# Designing an antibody for a polar site on phosphoribosyl-AMP cyclohydrolase

This site on phosphoribosyl-AMP cyclohydrolase from Desulforapulum autotrophicum mixes charged side chains, exposed backbone and nonpolar patches. Water already satisfies its polar groups, so a binder must compensate for the hydrogen bonds it displaces.

Target sequence: MVELDFNKTGGLIPAIAQDHETGEVLMLAYMNEAAWNKTLESGMATYFSRSRQSLWKKGETSGHVQVVKEIRIDCDNDTVLLKVEQKGGAACHLGYKSCFFRRVVKGDDPVIMEQQIFDPKKVYK

Starting antibody Fv: VH: QVQLQQWGAGLLKPSETLSLTCAVYGGSISDSNWSWIRQPPGKGLEWIGEINNEGTIYYNPSLKSRVTMSVDTSKNQFSLKVSSVTAADTAVYFCARANSEDGAMDVWGKGTTVTVSS VL: QSVLTQPPSASGTPGQRVSISCSGSSSNIGREAVWWYQQLPGTAPKLLIFNDIQRPSGVPDRFSGSKSGTSASLAISGLRSEDEADYYCAAWDSSTKSTVFGTGTKVTVL

Modelled complex:
């Protein structure tokens, strides 16, 4: 039985979502204990919004949920790694596979490093 | 599909307490967030408040001192009370589901007309 | 309560493009998602746009949203008589911990 150290972190732990097949990091979010338990129970990633103080399920609006294939914890039990199947292919609401789609360039504007899977300004029929 | 039905008293005297109820069908009330919105005659939408799925309640700061919202999970219902009403509280009152991911109000009740007499 | 500012009215003839602005602040539109609602006369509002630019299923592609800085815009291309309605923008305001609506825009089809 795993016990995550929510007390060390003030009730929240970081959660990293990673593509279960390619290993690409898709996004980072946070879980409280309720979000963690909901994720375990449903098999779908549920996070905690610090700004809204509420649980949220990734993909609730779009249907593009994150199906959990494997969960790993770090060595001091205060971070989780979720290996997921990202339904719809894009973790980013701007249509990119990863929320980390921009590269920082010293002295310049960031560069987009990935192809959009969908254009959020164009409606698919 | 989630559907909302709402009811409550439509005619009140000044200083009375407005009480409205919204029942949730086709889903569990504990899985989502729930809001109340009102619209005075001929005017725009005014958000009243929201109960989130963690039990946190947010209120419109201008109404907070007079407003109470609650959830009854056994009945799958949520409620609004507005104390000490005046003519300024005359409006159509809507309940809505606020989507937990993005906060969008994607399901709305049909509205309840509330009139505060003189 | 903070409020998002919209023009009170907009009009066009069938087939034209109409744009509705929505002006907010760094505590709402500047950091939070923007929603748009359509309200036909005598009915409850209906979600039209979420996450700044995305359309729910069933909303025609002639409705489009955009956002820049602390301002957002709704565009209606190919204007039709059934688009005659009130339109409201909305966003969460992180400083007041509340949802704020725009002042509303009545669209008239001439």

HC and LC mark the antibody's heavy- and light-chain residues, numbered sequentially along each chain. Each design edits the baseline, the best design so far. All structures and outcomes here are unverified predictions from a model, rather than measurements.

## Design 1

Problem: What does HC Asn53Val/Ser100Leu do to the starting design?

Solution: Computed binding hardly changes, so the baseline stays. HC Val53 still rests against target Leu55 but loses the hydrogen bond to its backbone. HC Leu100 gives up a side-chain hydrogen bond to target Glu60, while packing against Lys57 and Glu60 and pairing with the Lys57 backbone. Gains and losses may cancel.

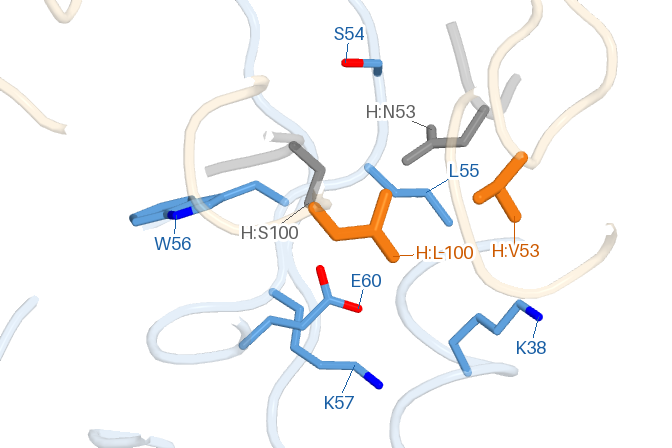
HC Asn53Val/Ser100Leu near target Leu55, Lys57 and Glu60, with old side chains gray, new ones orange and target residues blue. These views use one predicted model apiece and draw its polar contacts as dashes; only those that persist from model to model count as bonds in the text.

## Design 2

Problem: How does LC Arg55Ile/Trp92Tyr fare?

Solution: The pair is predicted to weaken binding and is dropped. In the baseline, LC Arg55 lies against target Val123, and LC Trp92 against target Arg52. The edited antibody cannot be placed reliably, leaving the cause unknown.

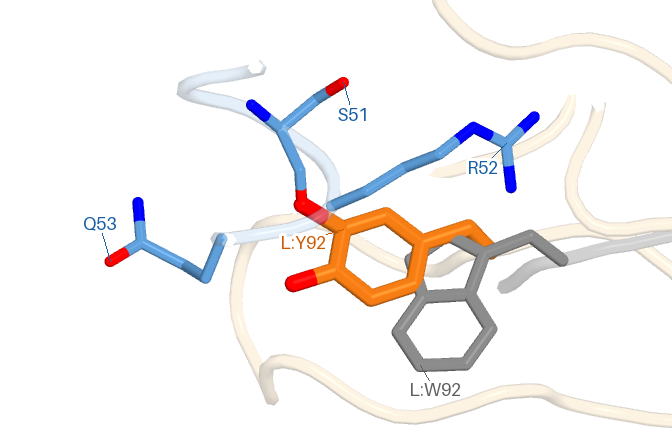
LC Trp92Tyr near target Ser51, Arg52 and Gln53.

## Design 3

Problem: What follows from LC Gln54Ser/Arg55Phe?

Solution: Computed binding goes down, and the baseline stands. Serine may be too short to keep LC Gln54's hydrogen bond to the target His93 backbone. However, the new arrangement is uncertain, and replacing LC Arg55 could also matter.

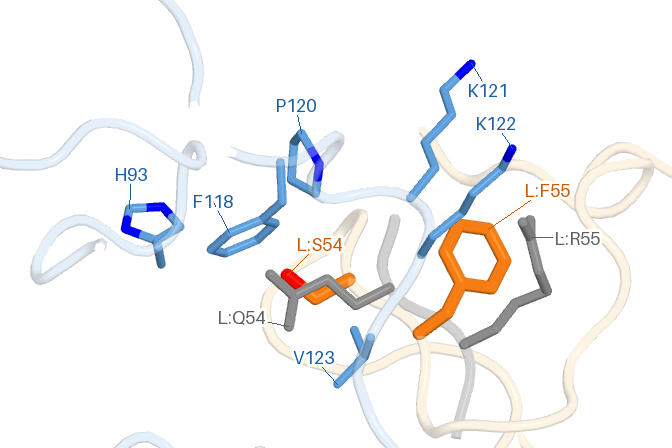
LC Gln54Ser/Arg55Phe near target His93, Pro120 and Val123.

## Design 4

Problem: What is the effect of HC Glu54Asn with LC Gln54Glu/Lys97His?

Solution: The predicted effect is negative, so none is kept. Beforehand, HC Glu54 hydrogen-bonds to target Asn32, LC Gln54 bonds to the target His93 backbone, and LC Lys97 grazes target Ser51. No dependable structure shows which edit is responsible.

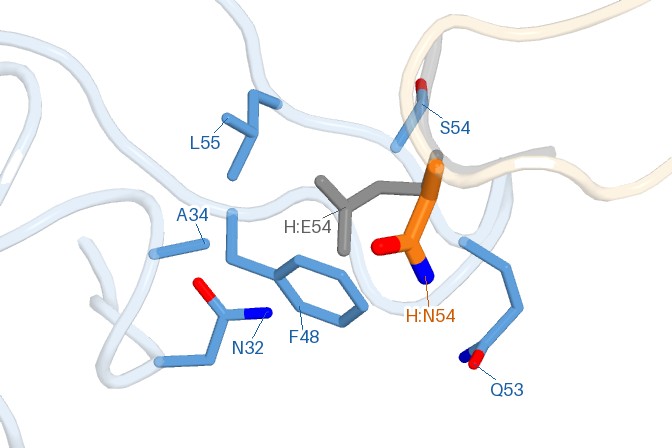
HC Glu54Asn near target Asn32, Phe48 and Leu55.

## Design 5

Problem: How does the complex respond to HC Glu50Trp/Asn52Ser?

Solution: The predicted effect is roughly neutral, and the baseline remains. HC Trp50 replaces a salt bridge to target Arg52 with packing. HC Ser52 keeps the hydrogen bond to the target backbone at Gln53 but not at Arg52. An aromatic face can suit arginine, which may offset the lost charge pair.

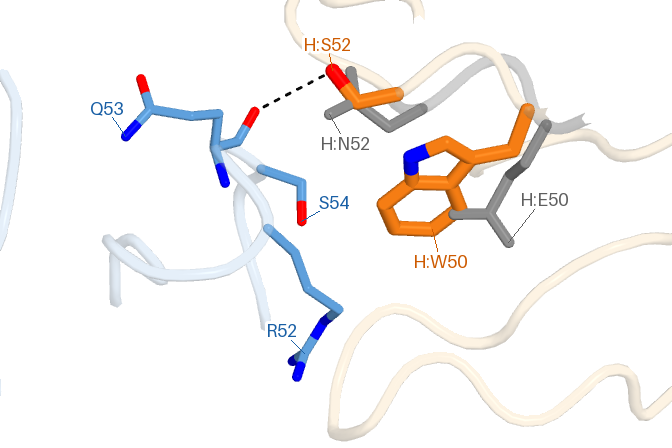
HC Glu50Trp/Asn52Ser near target Arg52, Gln53 and Ser54.

## Design 6

Problem: What happens with HC Asn33His/Tyr58Phe and LC Lys97Phe?

Solution: These edits are predicted to strengthen binding and form the new baseline. Lacking the tyrosine hydroxyl, HC Phe58 loses a hydrogen bond to the target Arg52 backbone and settles against Gln53. LC Phe97 also packs against target Gln53, whereas the lysine only brushes Ser51. HC His33 makes light contact around target Ser54. Aromatic cover for the glutamine plausibly helps, although this design isolates no edit.

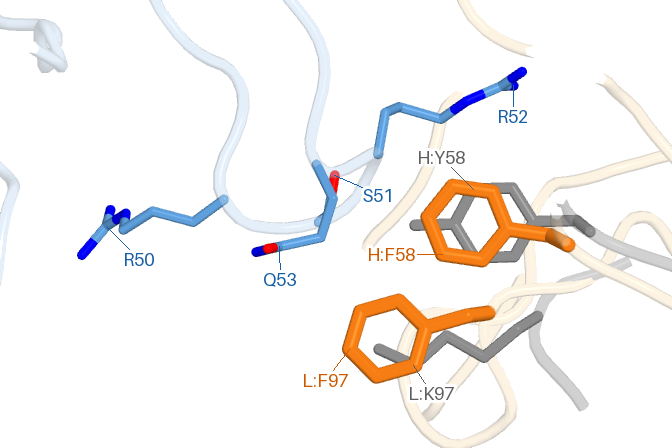
HC Tyr58Phe and LC Lys97Phe near target Ser51, Arg52 and Gln53.

## Design 7

Problem: What does LC Ile53Asn do?

Solution: It is predicted to destabilize the complex and is discarded. LC Ile53 sits against target Pro120, while asparagine contacts Lys121 instead. Losing a nonpolar partner for the proline ring probably outweighs new contacts at target Tyr124 and Lys125.

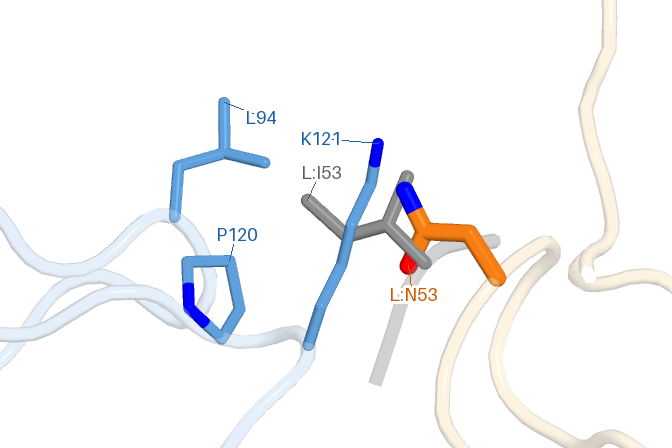
LC Ile53Asn near target Leu94, Pro120 and Lys121.

## Design 8

Problem: How does HC His33Phe/Glu54Ile with LC Thr99Val compare?

Solution: Computed binding goes down slightly, so the baseline holds. HC Phe33 packs against target Arg52 and Ser54. HC Ile54 keeps contact with target Leu55 but loses the Asn32 hydrogen bond. LC position 99 makes no lasting contact either way. The small loss cannot be assigned to one edit.

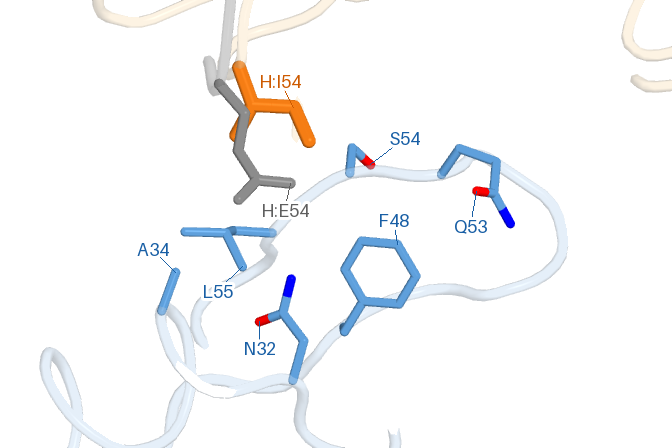
HC Glu54Ile near target Asn32, Phe48 and Leu55.

## Design 9

Problem: What comes of HC Phe58Tyr/Ser100Thr with LC Phe97Asn?

Solution: The combination is predicted to weaken binding and is set aside. It changes both phenylalanines that meet target Gln53, plus the serine bonded to target Glu60. Lost packing is a plausible cause, but no trustworthy structure emerges to show it.

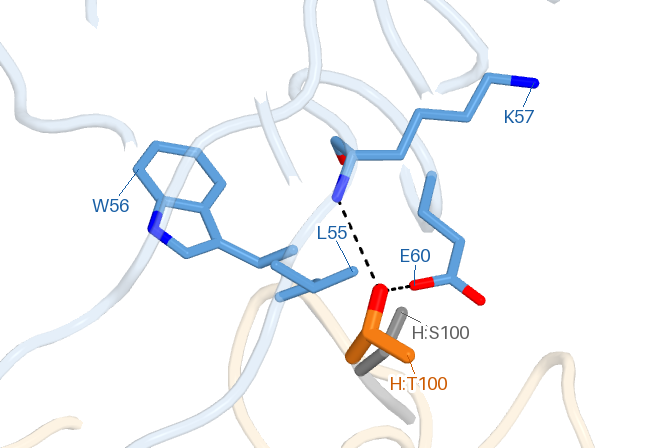
HC Ser100Thr near target Trp56, Lys57 and Glu60.

## Design 10

Problem: What is the result of HC Glu54Ser with LC Arg55Trp?

Solution: Computed binding stays about level, and neither edit is kept. HC Ser54 loses the hydrogen bond to target Asn32 and only skims Leu55. LC Trp55 trades contacts with target Lys121 for packing against Val123 and Tyr124, with its backbone bonding to the latter. These changes may balance.

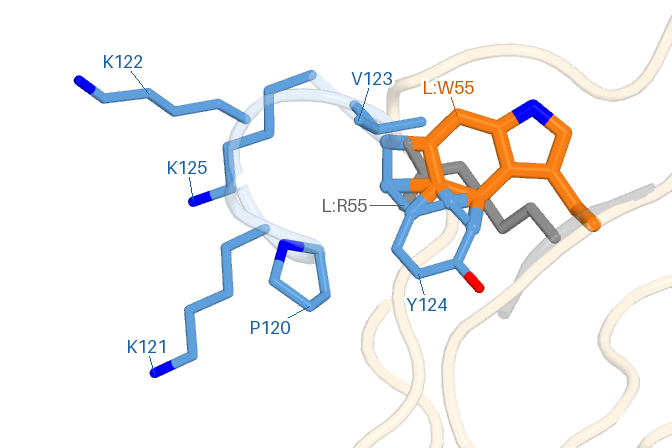
LC Arg55Trp near target Lys121, Val123 and Tyr124.

## Design 11

Problem: How does HC Glu54Leu with LC Asn51Ser fare?

Solution: The predicted effect is slightly positive, and both edits enter the baseline. HC Leu54 gives up the hydrogen bond to target Asn32 but packs against Phe48, Ser54 and Leu55. LC Ser51 loses a faint contact with target His93. Leucine's shape may suit this patch, since the isoleucine in Design 8 shows no Phe48 packing, though neither is tested alone.

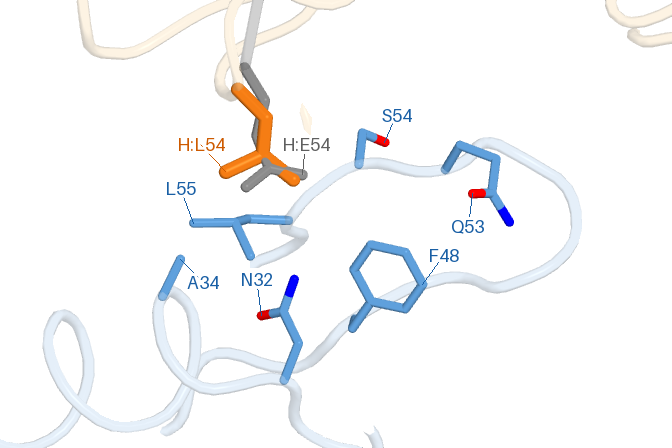
HC Glu54Leu near target Phe48, Ser54 and Leu55.

## Design 12

Problem: What follows from HC Glu101Arg with LC Ser94His/Phe97Glu?

Solution: Computed binding goes down sharply, and the edits are dropped. In the baseline, HC Glu101 hydrogen-bonds to the target backbone from Gly59 to Thr61, and LC Ser94 grazes target Ser51. Arginine probably cannot replace a carboxylate that accepts backbone hydrogen bonds. However, the LC Phe97 ring also disappears, and the new complex is too uncertain to interpret.

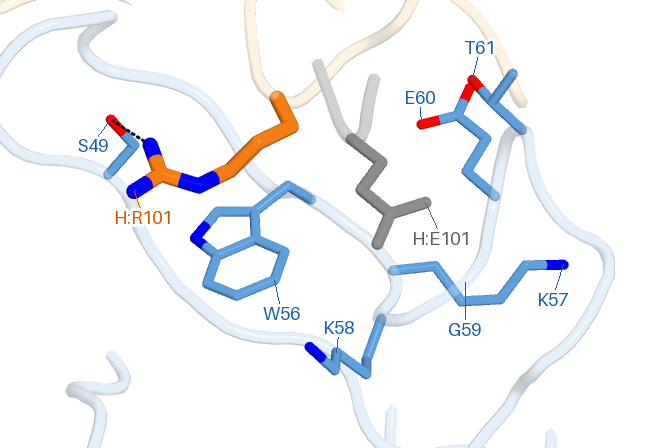
HC Glu101Arg near target Lys58, Gly59, Glu60 and Thr61.

## Design 13

Problem: What does LC Phe97Asn do alone?

Solution: The predicted effect is negative, so phenylalanine stays. Its ring packs against target Gln53, whereas asparagine merely brushes Ser51 and Gln53. This isolated edit suggests that the ring's broad surface contributes.

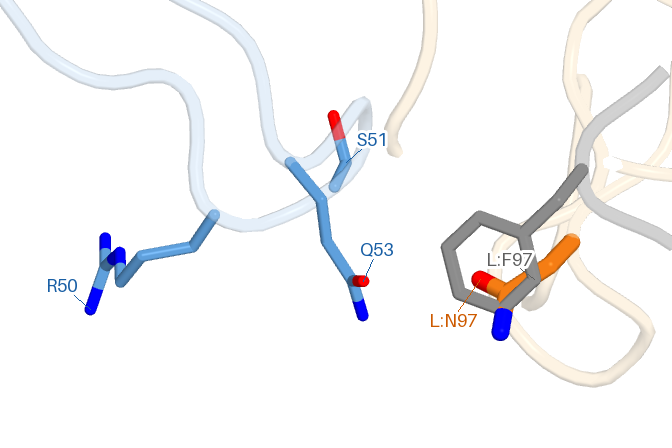
LC Phe97Asn near target Arg50, Ser51 and Gln53.

## Design 14

Problem: How does the complex respond to HC Asn99Asp?

Solution: The edit is predicted to stabilize the complex and joins the baseline. Both side chains hydrogen-bond to target Thr61, and elsewhere LC Ser57 gains contact with target Tyr124. A charged acceptor may make a better hydrogen bond, but the contacts alone do not settle the reason.

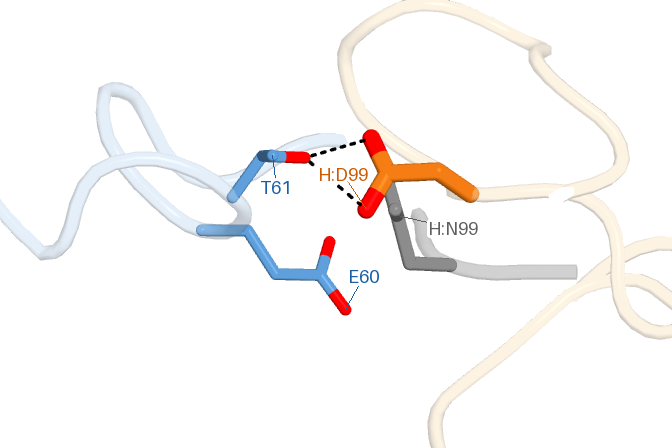
HC Asn99Asp near target Glu60 and Thr61.

## Design 15

Problem: What happens with HC Phe58Asn/Ser100Thr and LC Ser94Ile?

Solution: Together they are predicted to weaken binding, leaving the baseline unchanged. HC Thr100 adds contacts with target Trp56, Lys57 and Glu60, and LC Ile94 packs against target Ser51. Yet HC Asn58 loses target Gln53, and HC Glu101 loses its bond to the target Gly59 backbone. The losses apparently dominate.

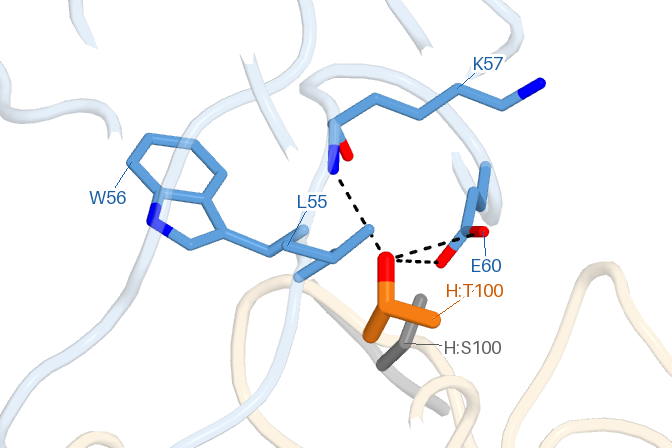
HC Ser100Thr near target Trp56, Lys57 and Glu60.

## Design 16

Problem: What is the effect of LC Ile53Gln/Phe97Asn?

Solution: The predicted effect is strongly negative, and neither edit is kept. LC Gln53 still meets target Pro120, but LC Asn97 and HC Phe58 both lose target Gln53. The drop exceeds that in Design 13, suggesting an added cost from glutamine, although the baselines differ.

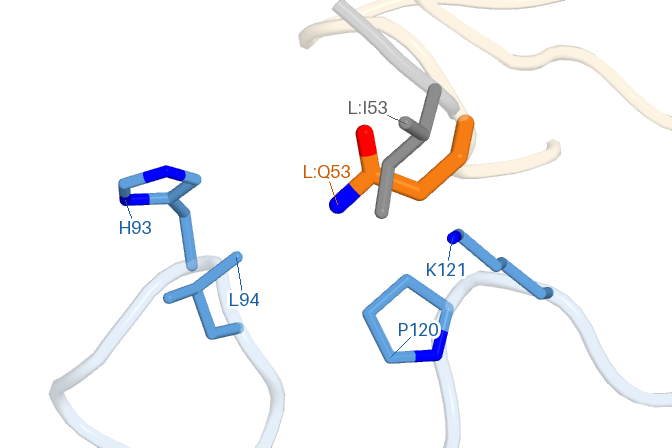
LC Ile53Gln near target His93, Pro120 and Lys121.

## The resulting antibody

Design 14 is the best overall, carrying HC Asn33His/Glu54Leu/Tyr58Phe/Asn99Asp and LC Asn51Ser/Lys97Phe. Its predicted binding is far better than the starting design's, and its interface is modelled with moderate confidence.

Final sequence: VH: QVQLQQWGAGLLKPSETLSLTCAVYGGSISDSHWSWIRQPPGKGLEWIGEINNLGTIFYNPSLKSRVTMSVDTSKNQFSLKVSSVTAADTAVYFCARADSEDGAMDVWGKGTTVTVSS VL: QSVLTQPPSASGTPGQRVSISCSGSSSNIGREAVWWYQQLPGTAPKLLIFSDIQRPSGVPDRFSGSKSGTSASLAISGLRSEDEADYYCAAWDSSTFSTVFGTGTKVTVL

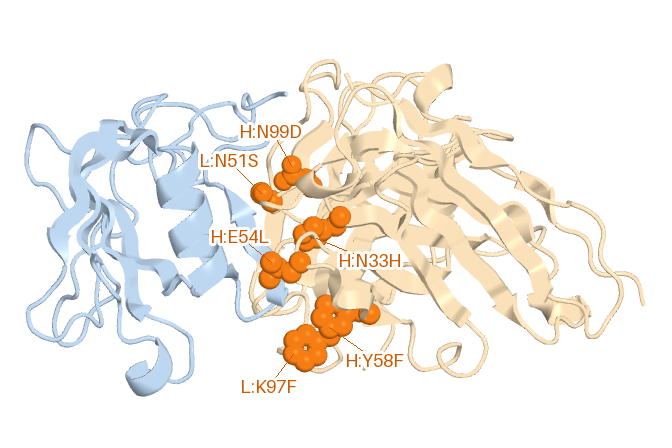
The final complex, with the target pale blue, the antibody pale orange and side chains that differ from the start as orange spheres.

## What this target wants

The predictions favor nonpolar packing alongside well-placed hydrogen bonds. Single edits give the clearest support for phenylalanine at LC 97 against target Gln53, isoleucine at LC 53 against target Pro120, and aspartate at HC 99 beside target Thr61.

Combined edits more tentatively favor phenylalanine at HC 58 against target Gln53, leucine at HC 54 near target Phe48 and Leu55, and glutamate at HC 101 along the target Gly59–Glu60 backbone. They also support keeping LC Gln54 and LC Trp92.

The predictions argue against polar replacements at LC 53 and LC 97 and, less certainly, against reversing the charge at HC 101. Extra contacts elsewhere do not reliably restore computed binding once these positions are disturbed.